Researcher: The target is the SCP2 sterol-binding domain-containing protein from Nocardia.

Target sequence: MTIFGSTEEIYALATPFLERVMETGLNDKLASIGSFRIVYSDPAARFLLDSTREVGLPVRVGDAAAVDHVDVQLAMSADDGHRLLLGALNIKKSLATRKVKVSGPLIKLLSLLPAFEPIYVEYREYLTEIGRPELVDMK

Starting minibinder: SEEEEEEEEEEEEEELSEEEARAFKRELLIDLQQFLDYYERLYRKATSPEERERLRRRYERIKEFKKRLKGLGVNSKKVRRAHRKVIMFLLSQ

Modelled complex:
Amino acid sequence: MTIFGSTEEIYALATPFLERVMETGLNDKLASIGSFRIVYSDPAARFLLDSTREVGLPVRVGDAAAVDHVDVQLAMSADDGHRLLLGALNIKKSLATRKVKVSGPLIKLLSLLPAFEPIYVEYREYLTEIGRPELVDMK
Amino acid sequence: SEEEEEEEEEEEEEELSEEEARAFKRELLIDLQQFLDYYERLYRKATSPEERERLRRRYERIKEFKKRLKGLGVNSKKVRRAHRKVIMFLLSQ
């Protein structure tokens, strides 16, 4: 039914992946945009990806991600967040129908979209690596 | 409760209030202006006549979206329809 049963499961699975992605390329792309927040519902989760921070913590989750101001935010269901990382969500249609809700300048989001392509491949490989290959087919 | 349209927009959501529709239009107009500025910068850098003409057409279309949006009232369906068209256009490149 739902892909994730709890907020804790989401953080355990997604946080290490996002930290890897930030270190291997996304951090450079975010330098021109600023802070980027992803918010899930059902179950709730929050991730802050902030390329402007000093050494230490490129990914913040939960209460630490609930800062007052971010440059761009995307909000969606947790299931759609999984689909987005798999490349199984039509991002253009999802934004147009507000299945995914954007806050902040759309032009900044547009400049970030090319960075999503390698993320799709990396997420599928990551799921297999951590012993959850069945999630690749849960779209 | 029309399941046949659950994938469609707005159907799962009530009407936007006038205040909400007005705020939504204002945010769309800001986005449209930022894209006008973006396309102007691209046009200045473009050297191919074909690329310059493509950028000019997109720029003019965004100006048309702005004009129509400014004249649009606060009717929830019309504002959401305009939003869908704008988003699909801006992200289609």

Modeller: All structures and binding effects here are model predictions, and experiments might show something different.

Researcher: What does p.Phe35Tyr/p.His83Arg/p.Gln93Tyr do to the binder? Phe35 rests on target Leu106, Ile107 and Leu110, His83 meets target Ala96 and Arg98, and Gln93 grazes Leu110.

Modeller: It ranks worse than the starting design, our baseline. Tyr35 keeps those contacts, while Tyr93 finds no lasting partner. Arg83 hydrogen-bonds to the backbone of target Leu95 and Ala96 but brings positive charge near Arg98, so repulsion may contribute.

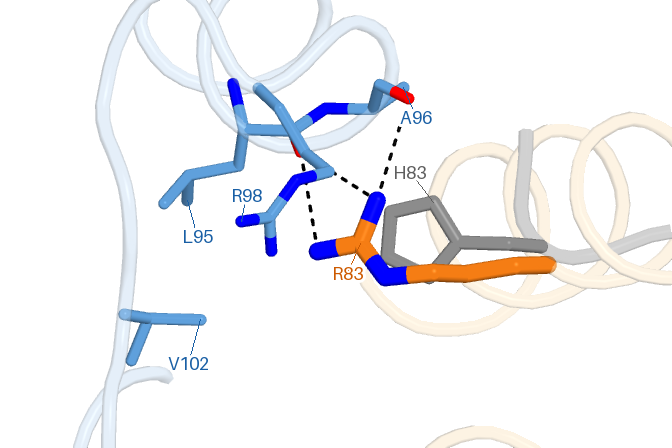
Close-up of p.His83Arg by target Leu95, Ala96, Arg98 and Val102, with the old side chain gray, the new one orange and target residues blue. In every panel, a dashed line is a polar contact in that particular model; a bond that most other predictions lack is treated as absent in the text.

Researcher: And p.Glu9Ile/p.Phe24Tyr/p.Leu90Phe? Glu9 brushes target Thr97, Phe24 lies against Arg98, and Leu90 against Leu106.

Modeller: This mutant ranks far worse and has no reliable pose. Phenylalanine might crowd target Leu106, but the substitutions cannot be separated here.

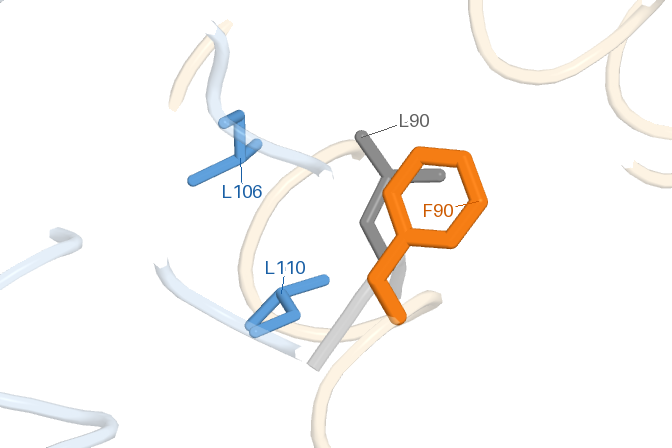
Binder p.Leu90Phe beside target Leu106 and Leu110.

Researcher: What about p.Glu9Trp, at the loop position that skims target Thr97?

Modeller: The ranking hardly moves. Tryptophan spreads over target Lys93, Ala96 and Thr97, yet that extra contact brings no evident benefit.

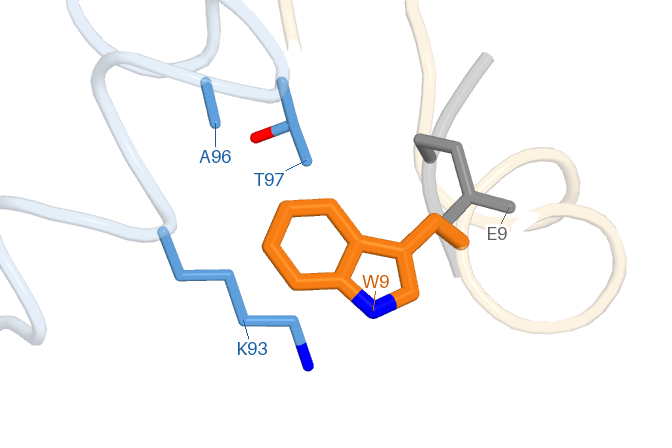
Binder p.Glu9Trp with target Lys93, Ala96 and Thr97, the old binder superimposed on the new pose.

Researcher: How does p.Asp31Leu/p.Arg84Lys/p.Ile87Phe fare? Asp31 hydrogen-bonds to the backbone of target Leu106. In the binder's third helix, Arg84 touches target Ala96, and Ile87 covers Leu95 and Ala96.

Modeller: It is predicted to impair binding severely. Leu31 still touches target Leu106 but cannot make the hydrogen bond. Lys84 moves to Thr97, and Phe87 additionally reaches Val102 and Leu106. The lost bond or the ring's bulk could be responsible.

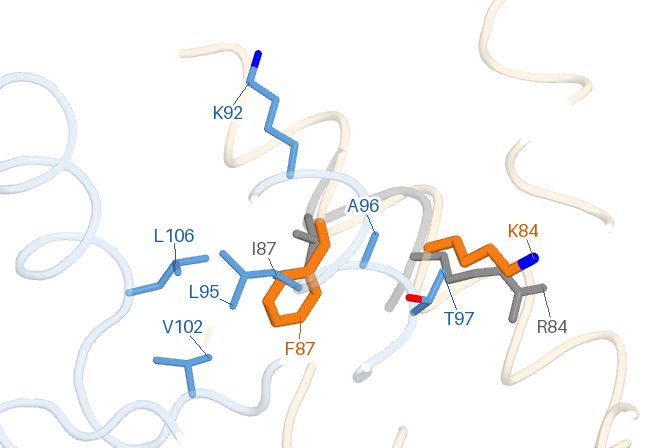
Binder p.Ile87Phe/p.Arg84Lys among target Lys92, Leu95, Ala96, Thr97, Val102 and Leu106.

Researcher: Take p.Phe24Tyr alone, where the ring lies against target Arg98.

Modeller: It ranks about level with the baseline, although tyrosine keeps the packing and adds a hydrogen bond to Arg98. The earlier setback therefore probably involves p.Glu9Ile or p.Leu90Phe.

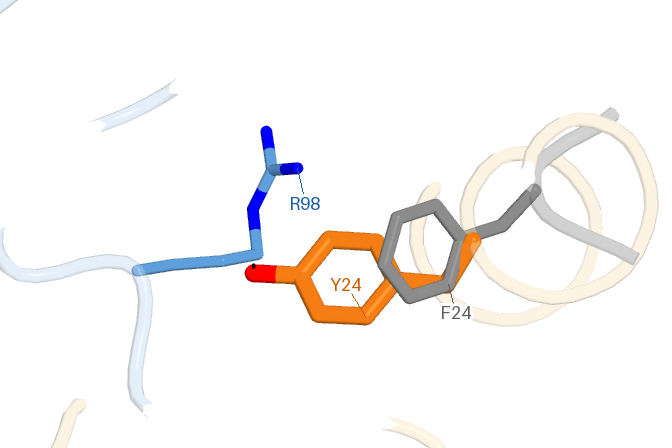
Binder p.Phe24Tyr next to target Arg98.

Researcher: What happens with p.Ile87Glu, replacing the side chain on target Leu95 and Ala96?

Modeller: The mutant ranks much worse, and its placement is uncertain. Burying a carboxylate against these nonpolar residues would probably cost it water without supplying a partner.

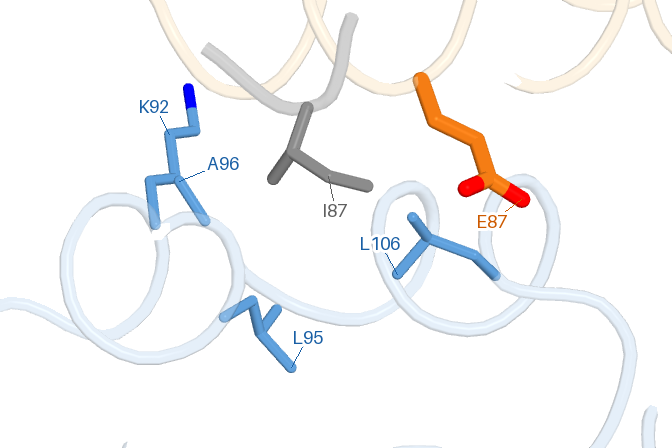
Binder p.Ile87Glu near target Lys92, Leu95, Ala96 and Leu106.

Researcher: Consider p.Gln34Leu/p.Asp37Glu/p.Thr47Ser. Gln34 grazes target Pro105 and Ile107, and the others have no stable contact.

Modeller: Predicted binding is essentially unchanged. Leu34 settles on target Pro105, while Glu37 and Ser47 remain unengaged. These positions seem peripheral.

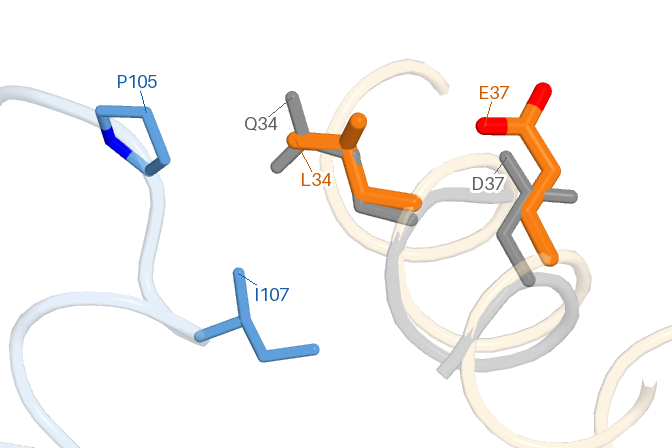
Binder p.Gln34Leu/p.Asp37Glu with target Pro105 and Ile107.

Researcher: And p.Arg84Lys by itself? The arginine touches target Ala96.

Modeller: It ranks much the same. Lysine, also long and positive, keeps that contact, and binder Arg80 now meets target Arg98. This points to positions 31 or 87 for the earlier loss involving Lys84.

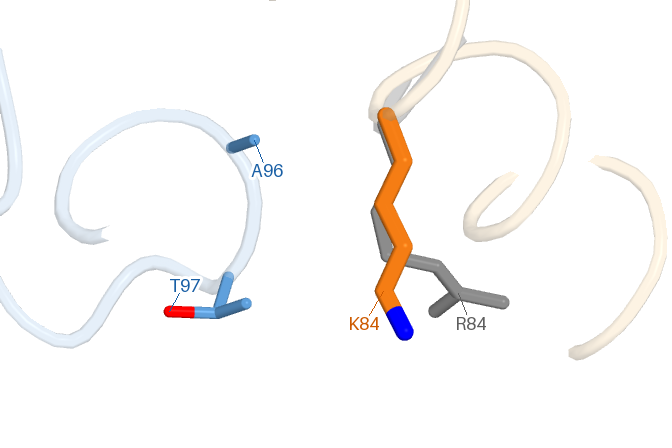
Binder p.Arg84Lys beside target Ala96 and Thr97.

Researcher: What does p.Ile87Gly do at the contact with target Leu95 and Ala96?

Modeller: It is predicted to impair binding greatly, with no dependable pose. Glycine removes the nonpolar side chain and may also loosen the helix.

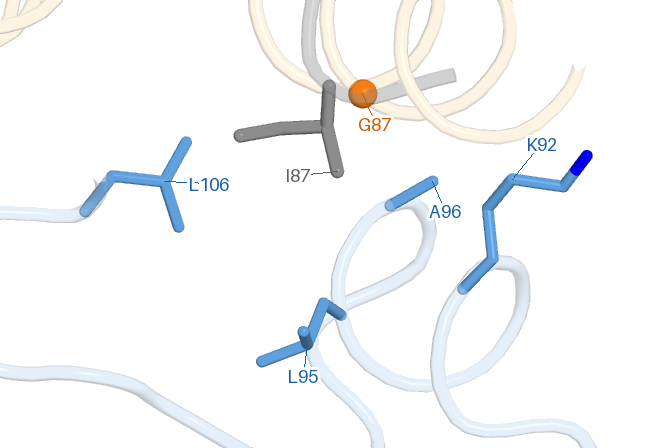
Binder p.Ile87Gly, superimposed on the earlier design's pose, with target Lys92, Leu95, Ala96 and Leu106.

Researcher: How about p.Asp31Ser/p.His83Tyr/p.Arg84Lys? Asp31 bonds to the target's Leu106 backbone, His83 meets Ala96 and Arg98, and Arg84 meets Ala96.

Modeller: That ranks worse. All those contacts survive, Tyr83 adds a hydrogen bond to the target's Leu95 backbone, and binder Leu90 gains target Leu110. The contacts don't explain the decline, though Lys84 is tolerated alone, which casts suspicion on the other substitutions.

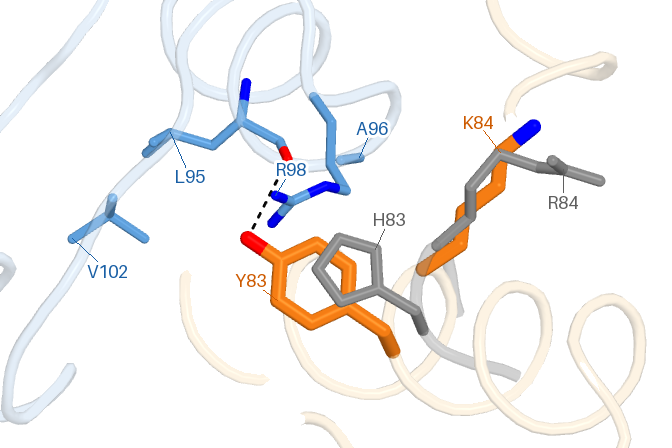
Binder p.His83Tyr/p.Arg84Lys near target Leu95, Ala96, Arg98 and Val102.

Researcher: What of p.Phe24Leu, replacing the first-helix ring against target Arg98?

Modeller: It is predicted to improve binding and becomes the baseline. Leucine lies against the same arginine, so the contacts offer no clear explanation. Perhaps it fits there more easily than either aromatic ring.

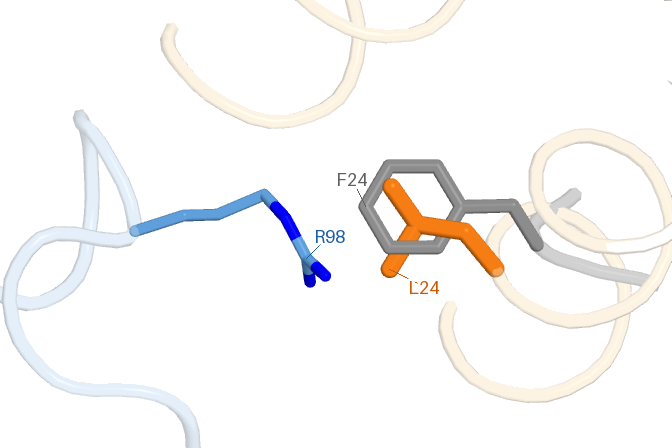
Binder p.Phe24Leu against target Arg98.

Researcher: And p.His83Phe? In this baseline, His83 touches target Ala96 and Arg98 and hydrogen-bonds to the Ala96 backbone.

Modeller: The ranking stays about level. Phenylalanine retains the packing without the bond, suggesting that bond is dispensable. Contact with target Leu106 passes from binder Leu90 to Ile87.

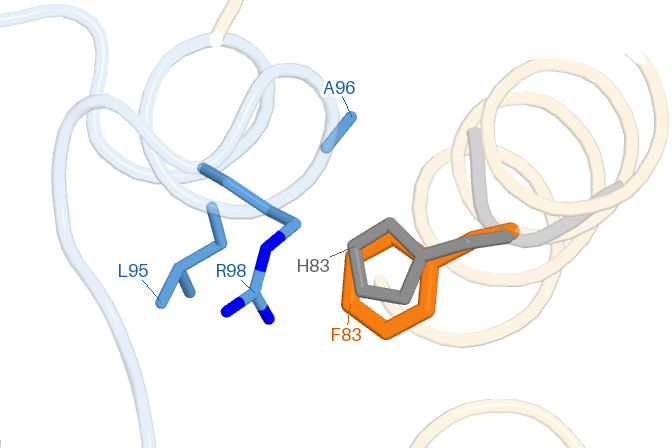
Binder p.His83Phe with target Leu95, Ala96 and Arg98.

Researcher: Take p.Asp31Val/p.Phe35Met/p.Leu90Trp. All the original residues touch target Leu106, Asp31 with a backbone hydrogen bond, and Phe35 also covers Ile107 and Leu110.

Modeller: This ranks far worse, and no trustworthy pose emerges. Valine cannot make the bond, methionine lacks the flat ring, and tryptophan adds bulk. Any of these might disrupt the fit.

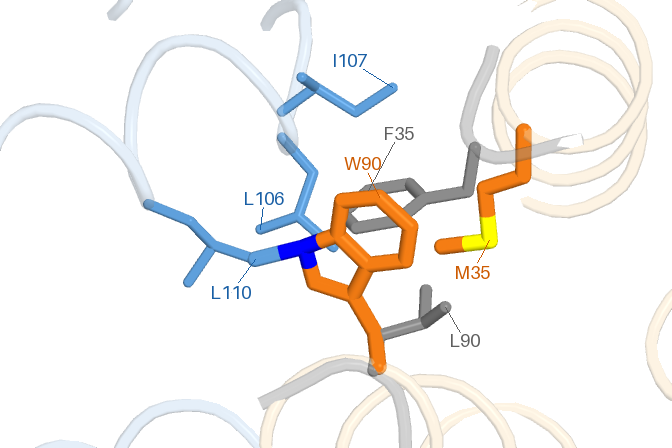
Binder p.Leu90Trp/p.Phe35Met by target Leu106, Ile107 and Leu110.

Researcher: What about p.Leu90Asp, where leucine rests on target Leu106?

Modeller: A large impairment of binding is predicted. Aspartate makes no lasting contact, probably because a short, charged group suits this nonpolar surface poorly. Binder Ile87 and Leu91 gain contacts, but Phe35 loses target Leu110, His83 loses Arg98, and the salt bridge from binder Glu14 to Arg98 disappears.

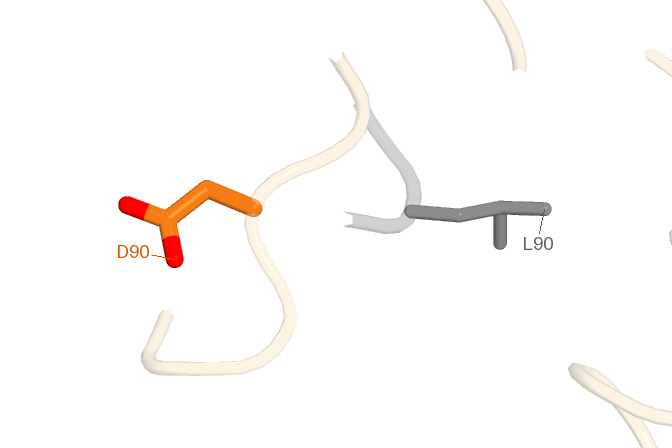
Binder p.Leu90Asp, with the old binder superimposed on the new pose.

Researcher: And p.His83Phe/p.Leu90Glu/p.Leu91Val? His83 meets target Ala96 and Arg98, Leu90 meets Leu106, and Leu91 spans Lys92, Leu95 and Leu110.

Modeller: It ranks much worse. Phe83 keeps only target Arg98, Glu90 merely brushes Leu110, and Val91 loses Leu95. Binder Glu14 also loses its salt bridges to target Arg98 and Lys101. Since Phe83 is tolerated alone, weakened nonpolar packing at 90 and 91 is the likelier cause.

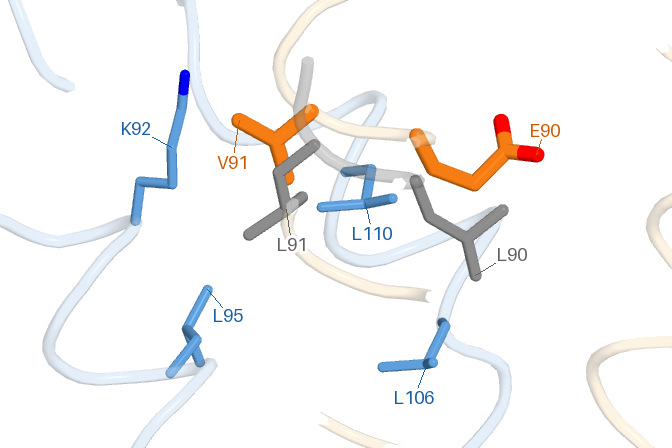
Binder p.Leu91Val/p.Leu90Glu among target Lys92, Leu95, Leu106 and Leu110.

Researcher: How does p.Glu27Lys/p.Ile62Thr/p.Ile87Val fare? Glu27 and Ile62 have no stable target contact, while Ile87 covers target Leu95 and Ala96.

Modeller: It ranks better and becomes the baseline. Lys27 hydrogen-bonds to the backbone of target Gly104, and Thr62 remains unengaged. Val87 keeps isoleucine's contacts and adds Leu106, while binder Gln93 settles on target Leu110. The new bond or a compact fit at 87 may help, but no substitution can be credited individually.

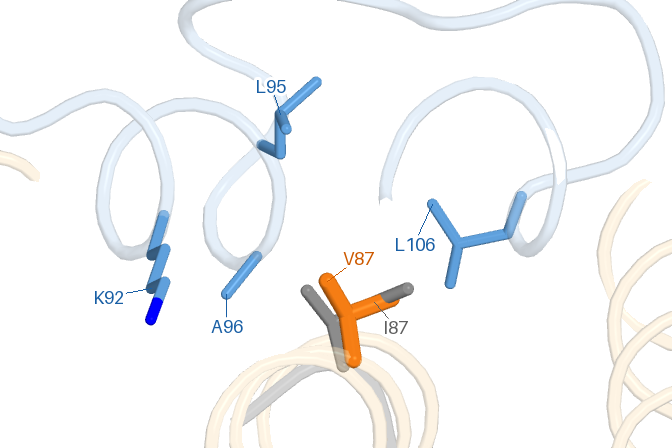
Binder p.Ile87Val with target Lys92, Leu95, Ala96 and Leu106.

Researcher: What about p.Glu11Thr/p.Leu24Lys/p.Phe35Met? Glu11 has no lasting contact, Leu24 lies against target Arg98, and Phe35 covers Leu106, Ile107 and Leu110.

Modeller: It is predicted to impair binding sharply. The pose shifts, and binder Val87 and Leu91 lose target Leu106. Thr11 stays unengaged, Lys24 puts positive charge beside Arg98, and Met35 holds only Ile107. Repulsion and reduced packing are both plausible causes.

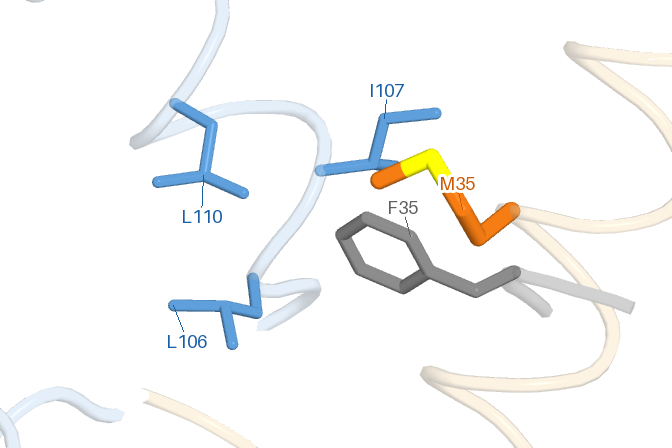
Binder p.Phe35Met beside target Leu106, Ile107 and Leu110.

Researcher: Which design comes out best overall?

Modeller: The one carrying p.Phe24Leu/p.Glu27Lys/p.Ile62Thr/p.Ile87Val ranks better than the start and has a confidently predicted interface.

Its sequence is: SEEEEEEEEEEEEEELSEEEARALKRKLLIDLQQFLDYYERLYRKATSPEERERLRRRYERTKEFKKRLKGLGVNSKKVRRAHRKVVMFLLSQ

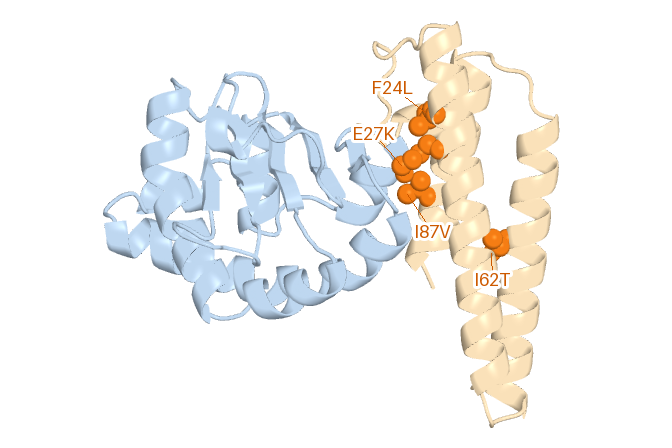
The final complex, with the target pale blue, the binder pale orange and side chains that differ from the start as orange spheres.

Researcher: What does this target want from a binder?

Modeller: The predictions favor nonpolar coverage of target Leu95, Ala96, Leu106, Ile107 and Leu110. The binder's third helix supplies valine or isoleucine at 87 and leucines at 90 and 91, while its first helix supplies Phe35 and Tyr38. Around this patch, the best design has Lys27 and Asp31 hydrogen-bonding to the target backbone at Gly104 and Leu106. Near target Arg98, the predictions favor Leu24, accept histidine or phenylalanine at 83, and retain a salt bridge from Glu14. Position 84 accepts arginine or lysine.

The clearest things to avoid are acidic residues at 87 or 90 and glycine at 87. Large rings at those positions, positive charge at 24 or 83, methionine at 35 and nonpolar residues at 31 also look unfavorable, though only from combined substitutions. Extra peripheral contact, as at 9 or 34, brings no clear predicted gain.